Q: The target is a peptidyl-prolyl cis-trans isomerase from a Thermoproteota archaeon: MTSENEISEGSFVLVDYSVEDAETENLIDTTMEDIAKEKKFSGRDQFFPMLVIIGEKRLLPSIEEAISKMKEGETKTITLKPEEAYGPYEESKIVTFSLERIRRALGSNEIRPGVVINIDDKRGVVRSISGGRVKVDFNHPLAGKTLKVVIKLSKVLKTKEDKIKALSSDIFDVDPSKFEVLIKGDDVTIELPKLAYSKRDSFLRKIRLLSTIMKYLPDIKKVRFVETFEIPKEKSEEEAY

The starting minibinder is: IDRREGKNDEEDEEQKEVLKTAREILANPDKEDAKRQVQDLIDELDKDDDDDDDDFAQQNRDDERTLYKLVLERIEQ

Computed backbone of the complex, before any changes:
């Protein structure tokens, strides 16, 4: 009777969150518009919850474990030390290269501290230049930070319609309320909003959505994508009368 | 709560290459050769499936396989 809020492996949930540097209280990210306005955060132009499929292991393990134990509507605050987040800051990830090697990697671009480079298929940041040597830092940007994470399990998704809206939202990076989904038997029609179908990579996102539906909703046998274009209405010249 | 940040110019180039391959197969006037080409690609992707440490790499293979299966259906019609 009261087990409706239980989640298990394979559950689709919508999560709202905020992440702060626990030491500085600097807001790193949030899905919640009211928090973003309060903190004057400009890192997003849309605010909607994140889709989490329990067991996918896409999130930090401590966060995913916490979500798996939450109930719909619950809010939880978690402080993660670096070992539970992005690891300690490691001096060993600062690597010294010859200035000539770095010049080849950057070409004609100027070498100075703070410049991002790619060397040996790794992304790093130049830290110092001295004596013909360049130190490059390959640490994650959040390495060494303690994070304060506020998580709200906003909804447990139960219907195929809601799950398809959430998948579409996640894959197209558009608010789930903008998608219209109609299910008829084993067939699905997904009406894509303009923000979704106008993306340059829209076709590949459709392919990803199909792949993901095949994985999690295998009963669906046909998907129809609908793109509606409103043709601008010209004013009647009959008013010249 | 970090998600993989895989979107960049290099990923765009990989996606463009997959689309180019699909288009070239669909443009092949020899339908039996086209079927063989795309089936070989699907088989190669199936052999590369394993427990990859990078979930994005596996998702990209799944996407590529889905595209090629749709191409195969198109050719067989």
């Amino acid at each position: 009777m009261t087990s409706e809020n239980e989640i298990s492996e394979g559950s689709f949930v919508l999560v709202d969150y905020s992440v702060e540097d626990a030491e500085t209280e600097n807001l790193i990210d949030t899905t919640m518009e009211d928090i973003a306005k309060e903190k004057k955060f400009s890192g997003r132009d849309q605010f909607f919850p994140m889709l989490v499929i329990i067991g996918e292991k896409r999130l930090l393990p401590s966060i995913e474990e916490a979500i798996s134990k939450m109930k719909e509507g619950e809010t939880k605050t978690i402080t993660l030390k670096p070992e539970e987040a992005y690891g300690p800051y490691e001096e060993s990830k600062i690597v010294t290269f010859s200035l000539e090697r770095i010049r080849r990697a950057l070409g004609s671009n100027e070498i100075r501290p703070g410049v991002v480079i790619n060397i040996d298929d790794k992304r790093g940041v130049v830290r110092s230049i001295s004596g013909g040597r360049v130190k490059v830092d390959f640490n994650h940007p959040l390495a060494g930070k303690t994070l304060k994470v506020v998580i709200k399990l906003s909804k447990v998704l139960k219907t195929k319609e809601d799950k398809i809206k959430a998948l579409s939202s996640d894959i197209f990076d558009v608010d789930p309320s903008k998608f219209e989904v109609l299910i008829k038997g084993d067939d699905v029609t997904i009406e894509l909003p303009k923000l979704a179908y106008s993306k340059r990579d829209s076709f590949l996102r459709k392919i990803r959505l199909l792949s993901t539906i095949m994985k999690y909703l295998p009963d669906i046998k046909k998907v129809r994508f609908v793109e509606t274009f409103e043709i601008p209405k010209e004013k009647s010249e009959e008013e010249a009368y | 709560i970090d998600r993989r940040e895989g979107k960049n110019d290099e990923e765009d180039e990989e996606q463009k290459e997959v689309l180019k391959t699909a288009r070239e197969i669909l443009a092949n006037p020899d339908k039996e050769d086209a079927k063989r080409q795309v089936q070989d690609l699907i088989d190669e992707l199936d052999k590369d499936d394993d427990d990859d440490d990078d979930d994005f790499a596996q998702q990209n293979r799944d996407d590529e396989r889905t595209l090629y299966k749709l191409v195969l259906e198109r050719i067989e019609q």

A: All structures and outcomes here are computed predictions, not measurements.

Q: In the starting template, loop residue R3 touches target M50 and pairs with D170, K16 sits near target R200, and Q59 rests against target R208. Is R3K/K16Q/Q59D predicted to bind less well?

A: Yes, less well. It has no reliable modelled placement, so the cause is unclear, though lysine may be a poor substitute for arginine's broad, hydrogen-bonding tip.

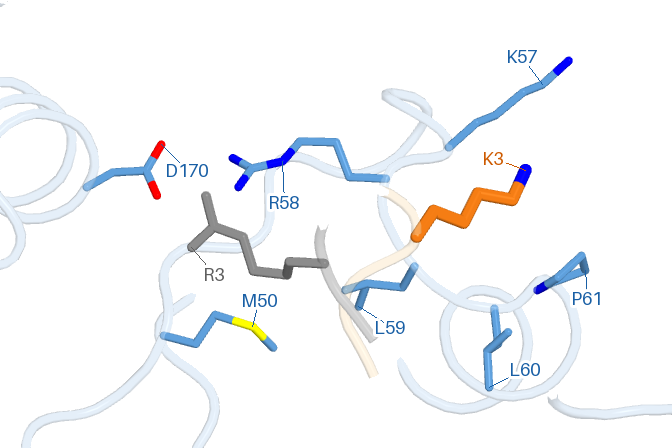
R3K near target M50, R58 and D170, with the old side chain gray, the new orange and target residues blue. These views use one predicted model apiece and draw its polar contacts as dashes; a bond that most other predictions lack is treated as absent in the text.

Q: L19, in helix 1, lies against target F203 and L204, while L70, in helix 3, grazes target I207 and L210. Should I expect L19K/L70K to boost binding?

A: No, expect a decline, with no dependable pose. Putting charges against this greasy target helix is probably costly.

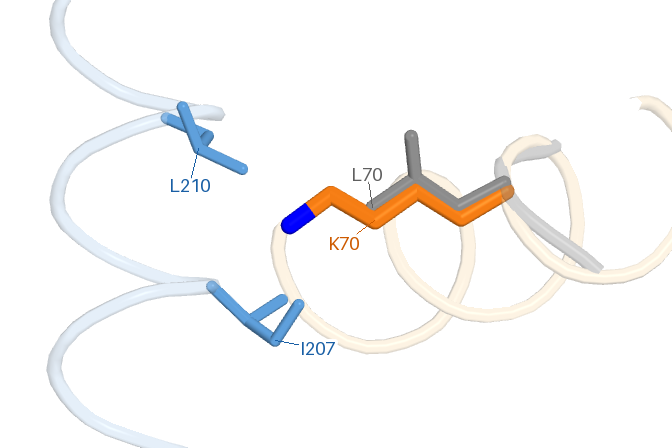
L70K beside target I207 and L210, overlaid on the template's pose.

Q: Loop residue R4 brushes target R58. D63, in helix 3, forms a salt bridge with target R208 and a hydrogen bond with S211. Is R4E/D63G a predicted downgrade?

A: Yes, a downgrade, and its position is uncertain. Glycine can make neither side-chain bond and may loosen the helix, though R4E could also contribute.

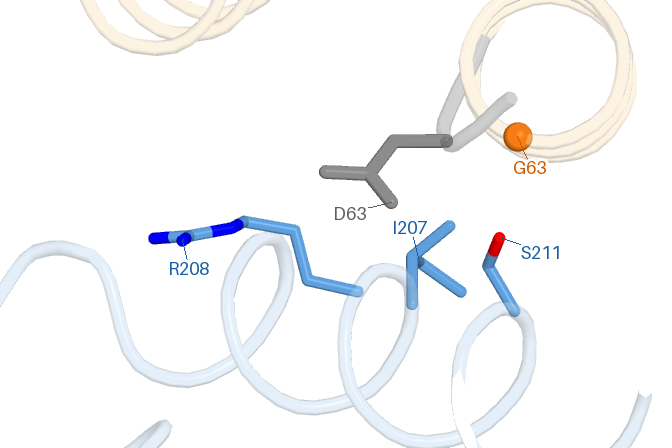
D63G by target I207, R208 and S211.

Q: R4Y/Q15W/D63W replaces those same residues, plus Q15, which touches target L204 from helix 1. Is it a modelled improvement?

A: No, a regression, without a trustworthy pose. Tryptophan cannot supply D63's negative charge, and the bulky rings may crowd the interface.

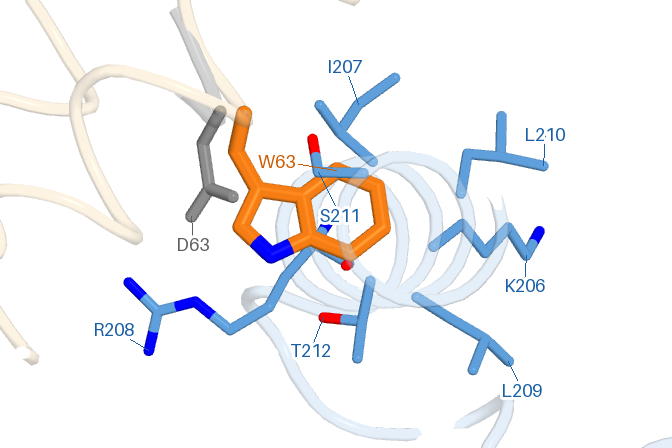
D63W near target I207, R208 and S211, overlaid on the template's pose.

Q: L19R/D63N alters the leucine on target F203 and L204 and the aspartate paired with target R208. Is binding predicted to weaken?

A: Yes, and no clear placement emerges. Asparagine keeps aspartate's shape without its charge, while arginine brings charge to a hydrophobic patch. Either could be responsible.

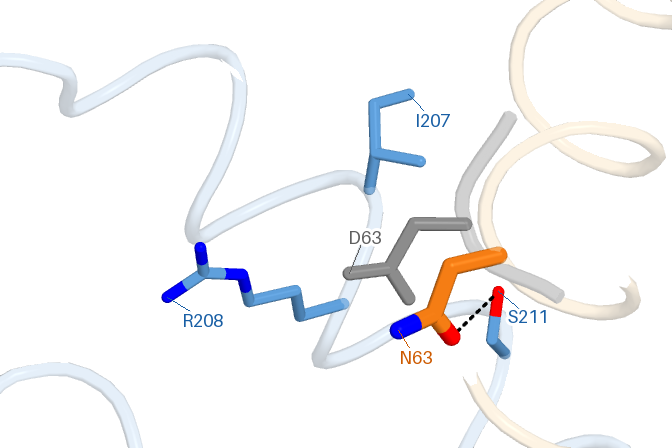
D63N facing target R208 and S211.

Q: R3 reaches target M50 and D170, and D62, in helix 3, makes a backbone hydrogen bond with target S211. Should I expect a boost from R3Y/D62A?

A: No, expect a decline, with the pose unresolved. Alanine retains the backbone, so losing the arginine seems the likelier cause.

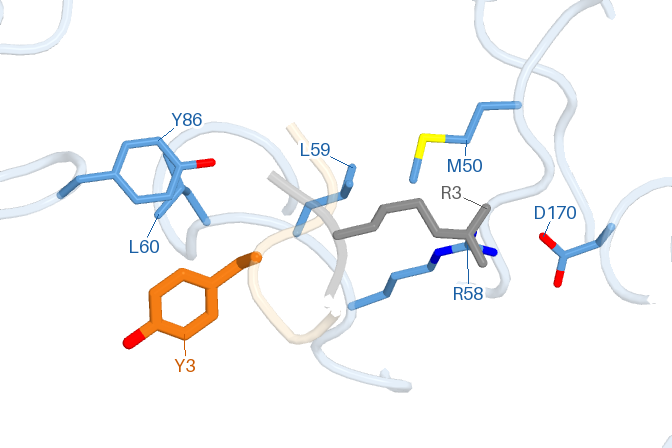
R3Y among target M50, R58 and D170.

Q: In helix 1, D12 has no lasting contact and K16 faces the similarly charged target R200. Should D12R/K16R count as a predicted downgrade?

A: No, an upgrade, and it becomes the template. R12 lies against target D201 and R16 forms a salt bridge with it. Reaching that acid may outweigh repulsion from target R200 and R205, although the two changes cannot be credited separately.

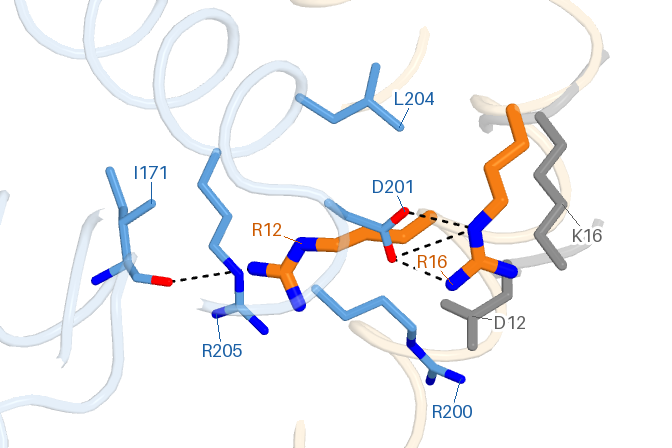
D12R/K16R near target R200, D201 and R205, with the old binder overlaid on the new pose.

Q: R3 now lies along the target's K57–L60 loop, hydrogen-bonding to its backbone. R12 touches target D201, and T66, in helix 3, meets target I207. Is R3F/R12E/T66S a computed improvement?

A: No, a large regression, with no credible pose. Phenylalanine's side chain cannot hydrogen-bond, glutamate may repel target D201, and serine lacks threonine's methyl group for packing.

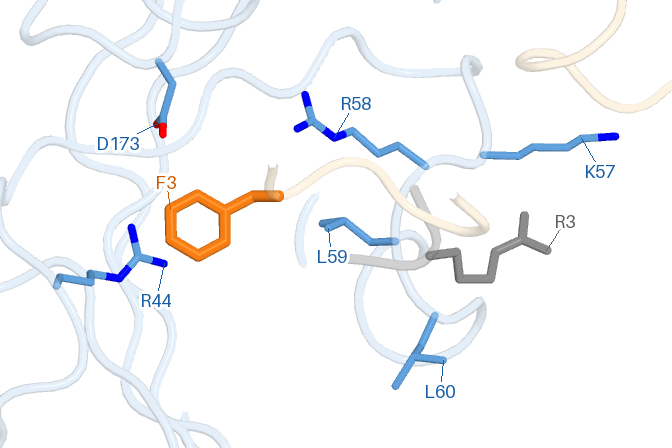
R3F at target K57–L60, overlaid on the template's pose.

Q: R4 now touches target R58 and pairs with D170. L19 covers target F203 and L204, and L67, in helix 3, covers target F203 and I207. Is R4Y/L19A/L67F predicted to bind less well?

A: Yes, far less well, and it cannot be placed reliably. Shrinking one leucine and enlarging the other may spoil the fit around target F203, and tyrosine cannot keep the salt bridge.

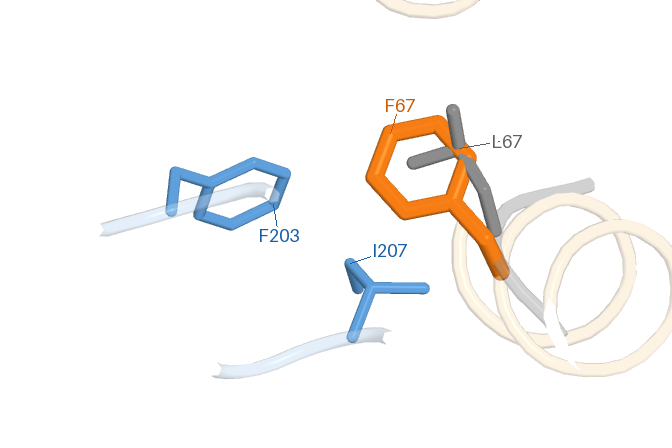
L67F against target F203 and I207, overlaid on the template's pose.

Q: R12 and R16 engage target D201, next to L19's hydrophobic patch. Should I expect R12Y/R16F/L19K to boost binding?

A: No, expect a decline. Y12 still touches target D201, but F16 finds no steady partner. K19 keeps contact with target F203 and L204, presumably through its carbon chain. The lost salt bridge or the charge near that patch may be the cost.

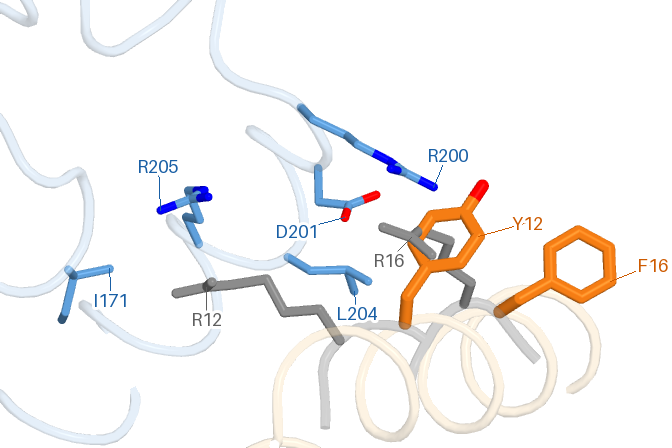
R12Y/R16F around target R200, D201 and R205.

Q: Loop residue G6 and helix 1's E13 have no stable contacts, while D55, in helix 3, skims target E56 and K57. Is G6D/E13K/D55P a predicted downgrade?

A: No, an upgrade that becomes the template. P55 and its neighbor F56 settle against target R58, K13 grazes target D121, and D6 has no steady partner. Proline may stabilize the start of its helix, and both D55P and E13K remove acids near target acids, but none is isolated.

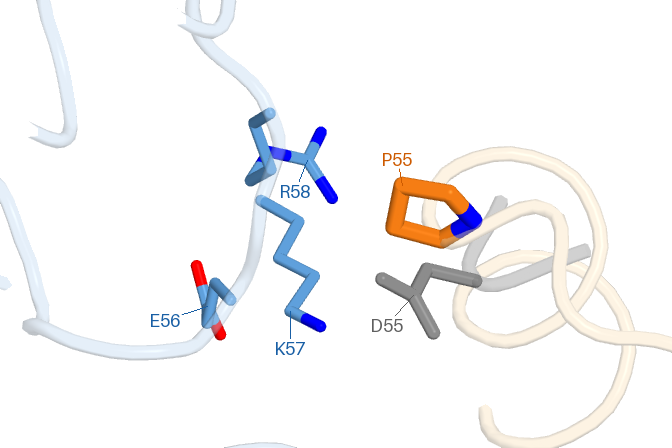
D55P beside target E56, K57 and R58.

Q: R3 grips the target's K57–P61 stretch, F56 leans on target R58, and T66 meets target I207 and S211. Is R3L/F56D/T66Y a modelled improvement?

A: No, a large regression, and the pose shifts. L3 moves to target Y17, V19, M50 and I63, D56 pairs with target R58, and Y66 extends to target L210 and M214. These contacts apparently cannot replace R3's hold on the loop, or I1's lost contact with target I63 and D2's with target Y86.

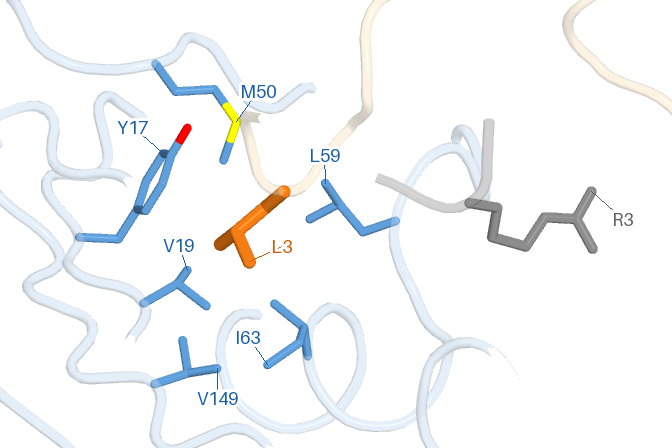
R3L among target Y17, V19, M50 and I63, with the old binder overlaid on the new pose.

Q: E17, in helix 1, and R61 and K69, in helix 3, make no consistent target contact. Is E17R/R61L/K69L predicted to bind less well?

A: No, it is predicted to bind better and becomes the template. L69 just reaches target M214, while R17 and L61 stay clear. Target S211 now hydrogen-bonds with T66 instead of D63. These small differences do not really explain the gain.

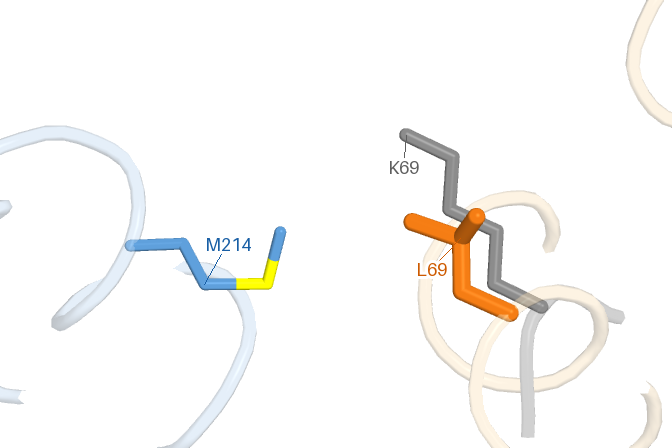
K69L near target M214.

Q: E11, in helix 1, forms a salt bridge with target R208, and E73, in helix 3, has no regular partner. Should I expect E11Q/E73Q to boost binding?

A: No, expect essentially no change, so the template stays. Q11 only brushes target R208, and Q73 remains free. The bridge seems dispensable, perhaps because D63 also pairs with that arginine.

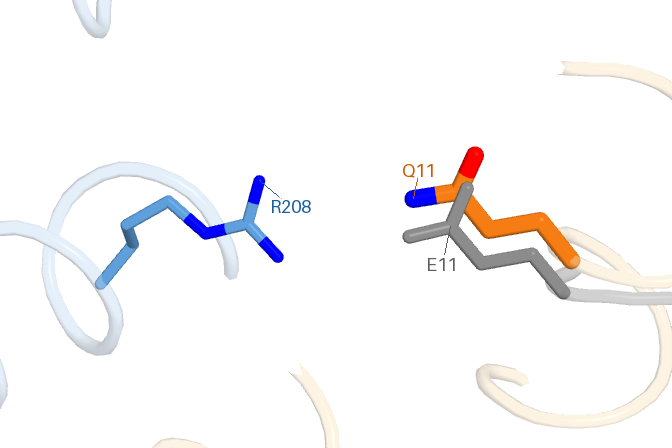
E11Q next to target R208.

Q: L19 contacts target F203 and L204, F56 target R58, and Q59, in helix 3, target R208. Is L19I/F56I/Q59R a predicted downgrade?

A: Yes, a downgrade. I19 keeps target L204 but loses F203, and I56 and P55 both leave target R58. R59 pairs with target E56 but presses against R58 and R208, and E11's bridge disappears. Poorer packing and charge repulsion are both plausible causes.

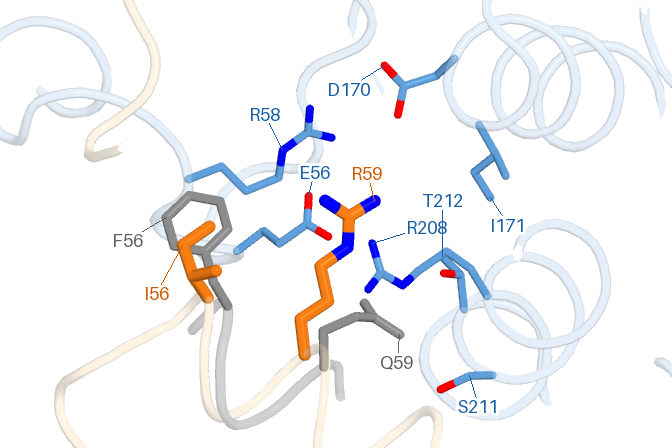
Q59R/F56I near target E56, R58 and R208.

Q: Q15 rests on target L204, while loop residue D52 has no lasting contact. Is Q15G/D52T a computed improvement?

A: No, predicted binding is neither better nor worse, and the template stays. G15 scarcely reaches target L204, and T52 stays free. E11 loses its bridge, while D63 regains its bond to target S211. Q15's side chain appears to matter little.

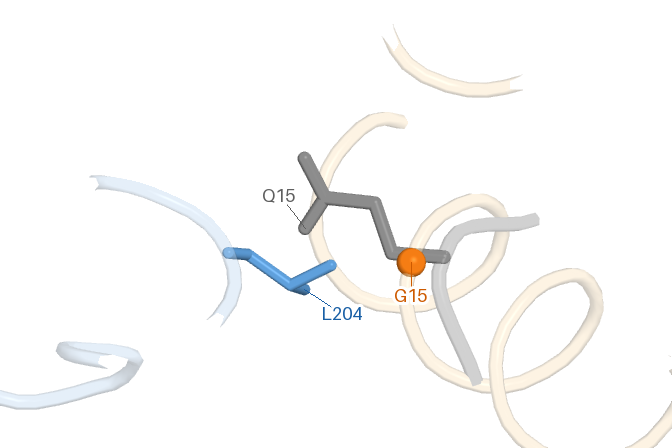
Q15G beside target L204.

Q: E10, in helix 1, sits near the like-charged target D121, P55 touches target R58, and Q59 touches target R208. Is E10Y/P55Y/Q59S predicted to bind less well?

A: Yes, less well. Y10 grazes target D121 and Y55 touches target E56 and R58, but S59 hardly reaches target R208. R3's backbone partner switches from target K57 to L59, its contact with L60 goes, and E11's bridge breaks. Thinner packing or the loss of proline's rigidity may be responsible.

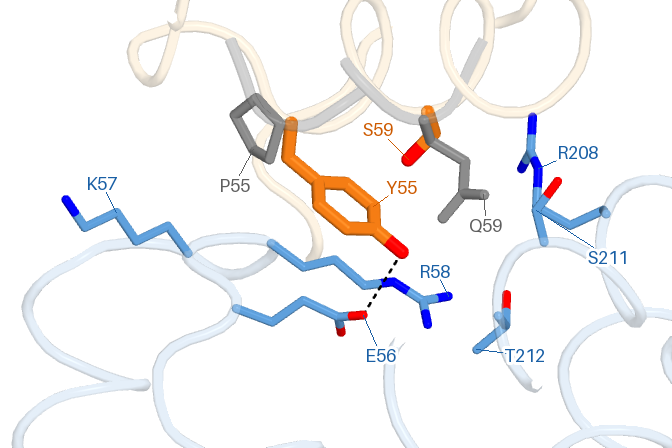
P55Y/Q59S near target E56, R58 and R208.

Q: Which design is best overall?

A: The one carrying G6D/D12R/E13K/K16R/E17R/D55P/R61L/K69L, with a confidently modelled interface and far better predicted binding than the start: IDRREDKNDEERKEQRRVLKTAREILANPDKEDAKRQVQDLIDELDKDDDDDDDPFAQQNLDDERTLYLLVLERIEQ

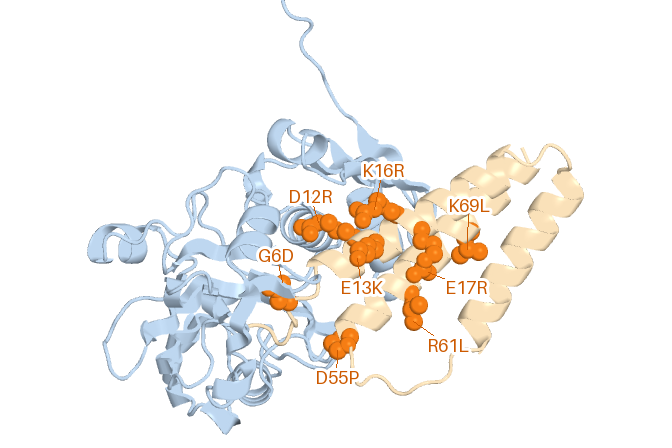
The final complex, with the target pale blue, the binder pale orange and changed side chains as orange spheres.

Q: What does this target want from a binder?

A: The predictions favor a hold on two regions. At the first, binder I1 fits against target Y17, M50 and I63, D2 makes a backbone hydrogen bond with target Y86, and R3 runs along target K57–P61. P55 and F56 offer rings to target R58.

At the second, the target helix from F203 to M214, they favor leucines at binder positions 19 and 67 against the hydrophobic face, with threonine at 66 to pack and hydrogen-bond to target S211. Target R208 is met by an acid at binder position 63 and neutral amides at 59 and 60.

Around the edge, they favor positive residues at binder positions 12, 13 and 16. In the final model K13 pairs with target D121 and D6 touches target R123, though the earlier contacts with target D201 do not persist. Binder E11 and Q15 look replaceable.

The predictions argue against replacing binder R3 or D63, charging or reshaping L19, and adding positive charge between target R58 and R208. Every variant combines several changes, so these preferences for individual positions remain inferences.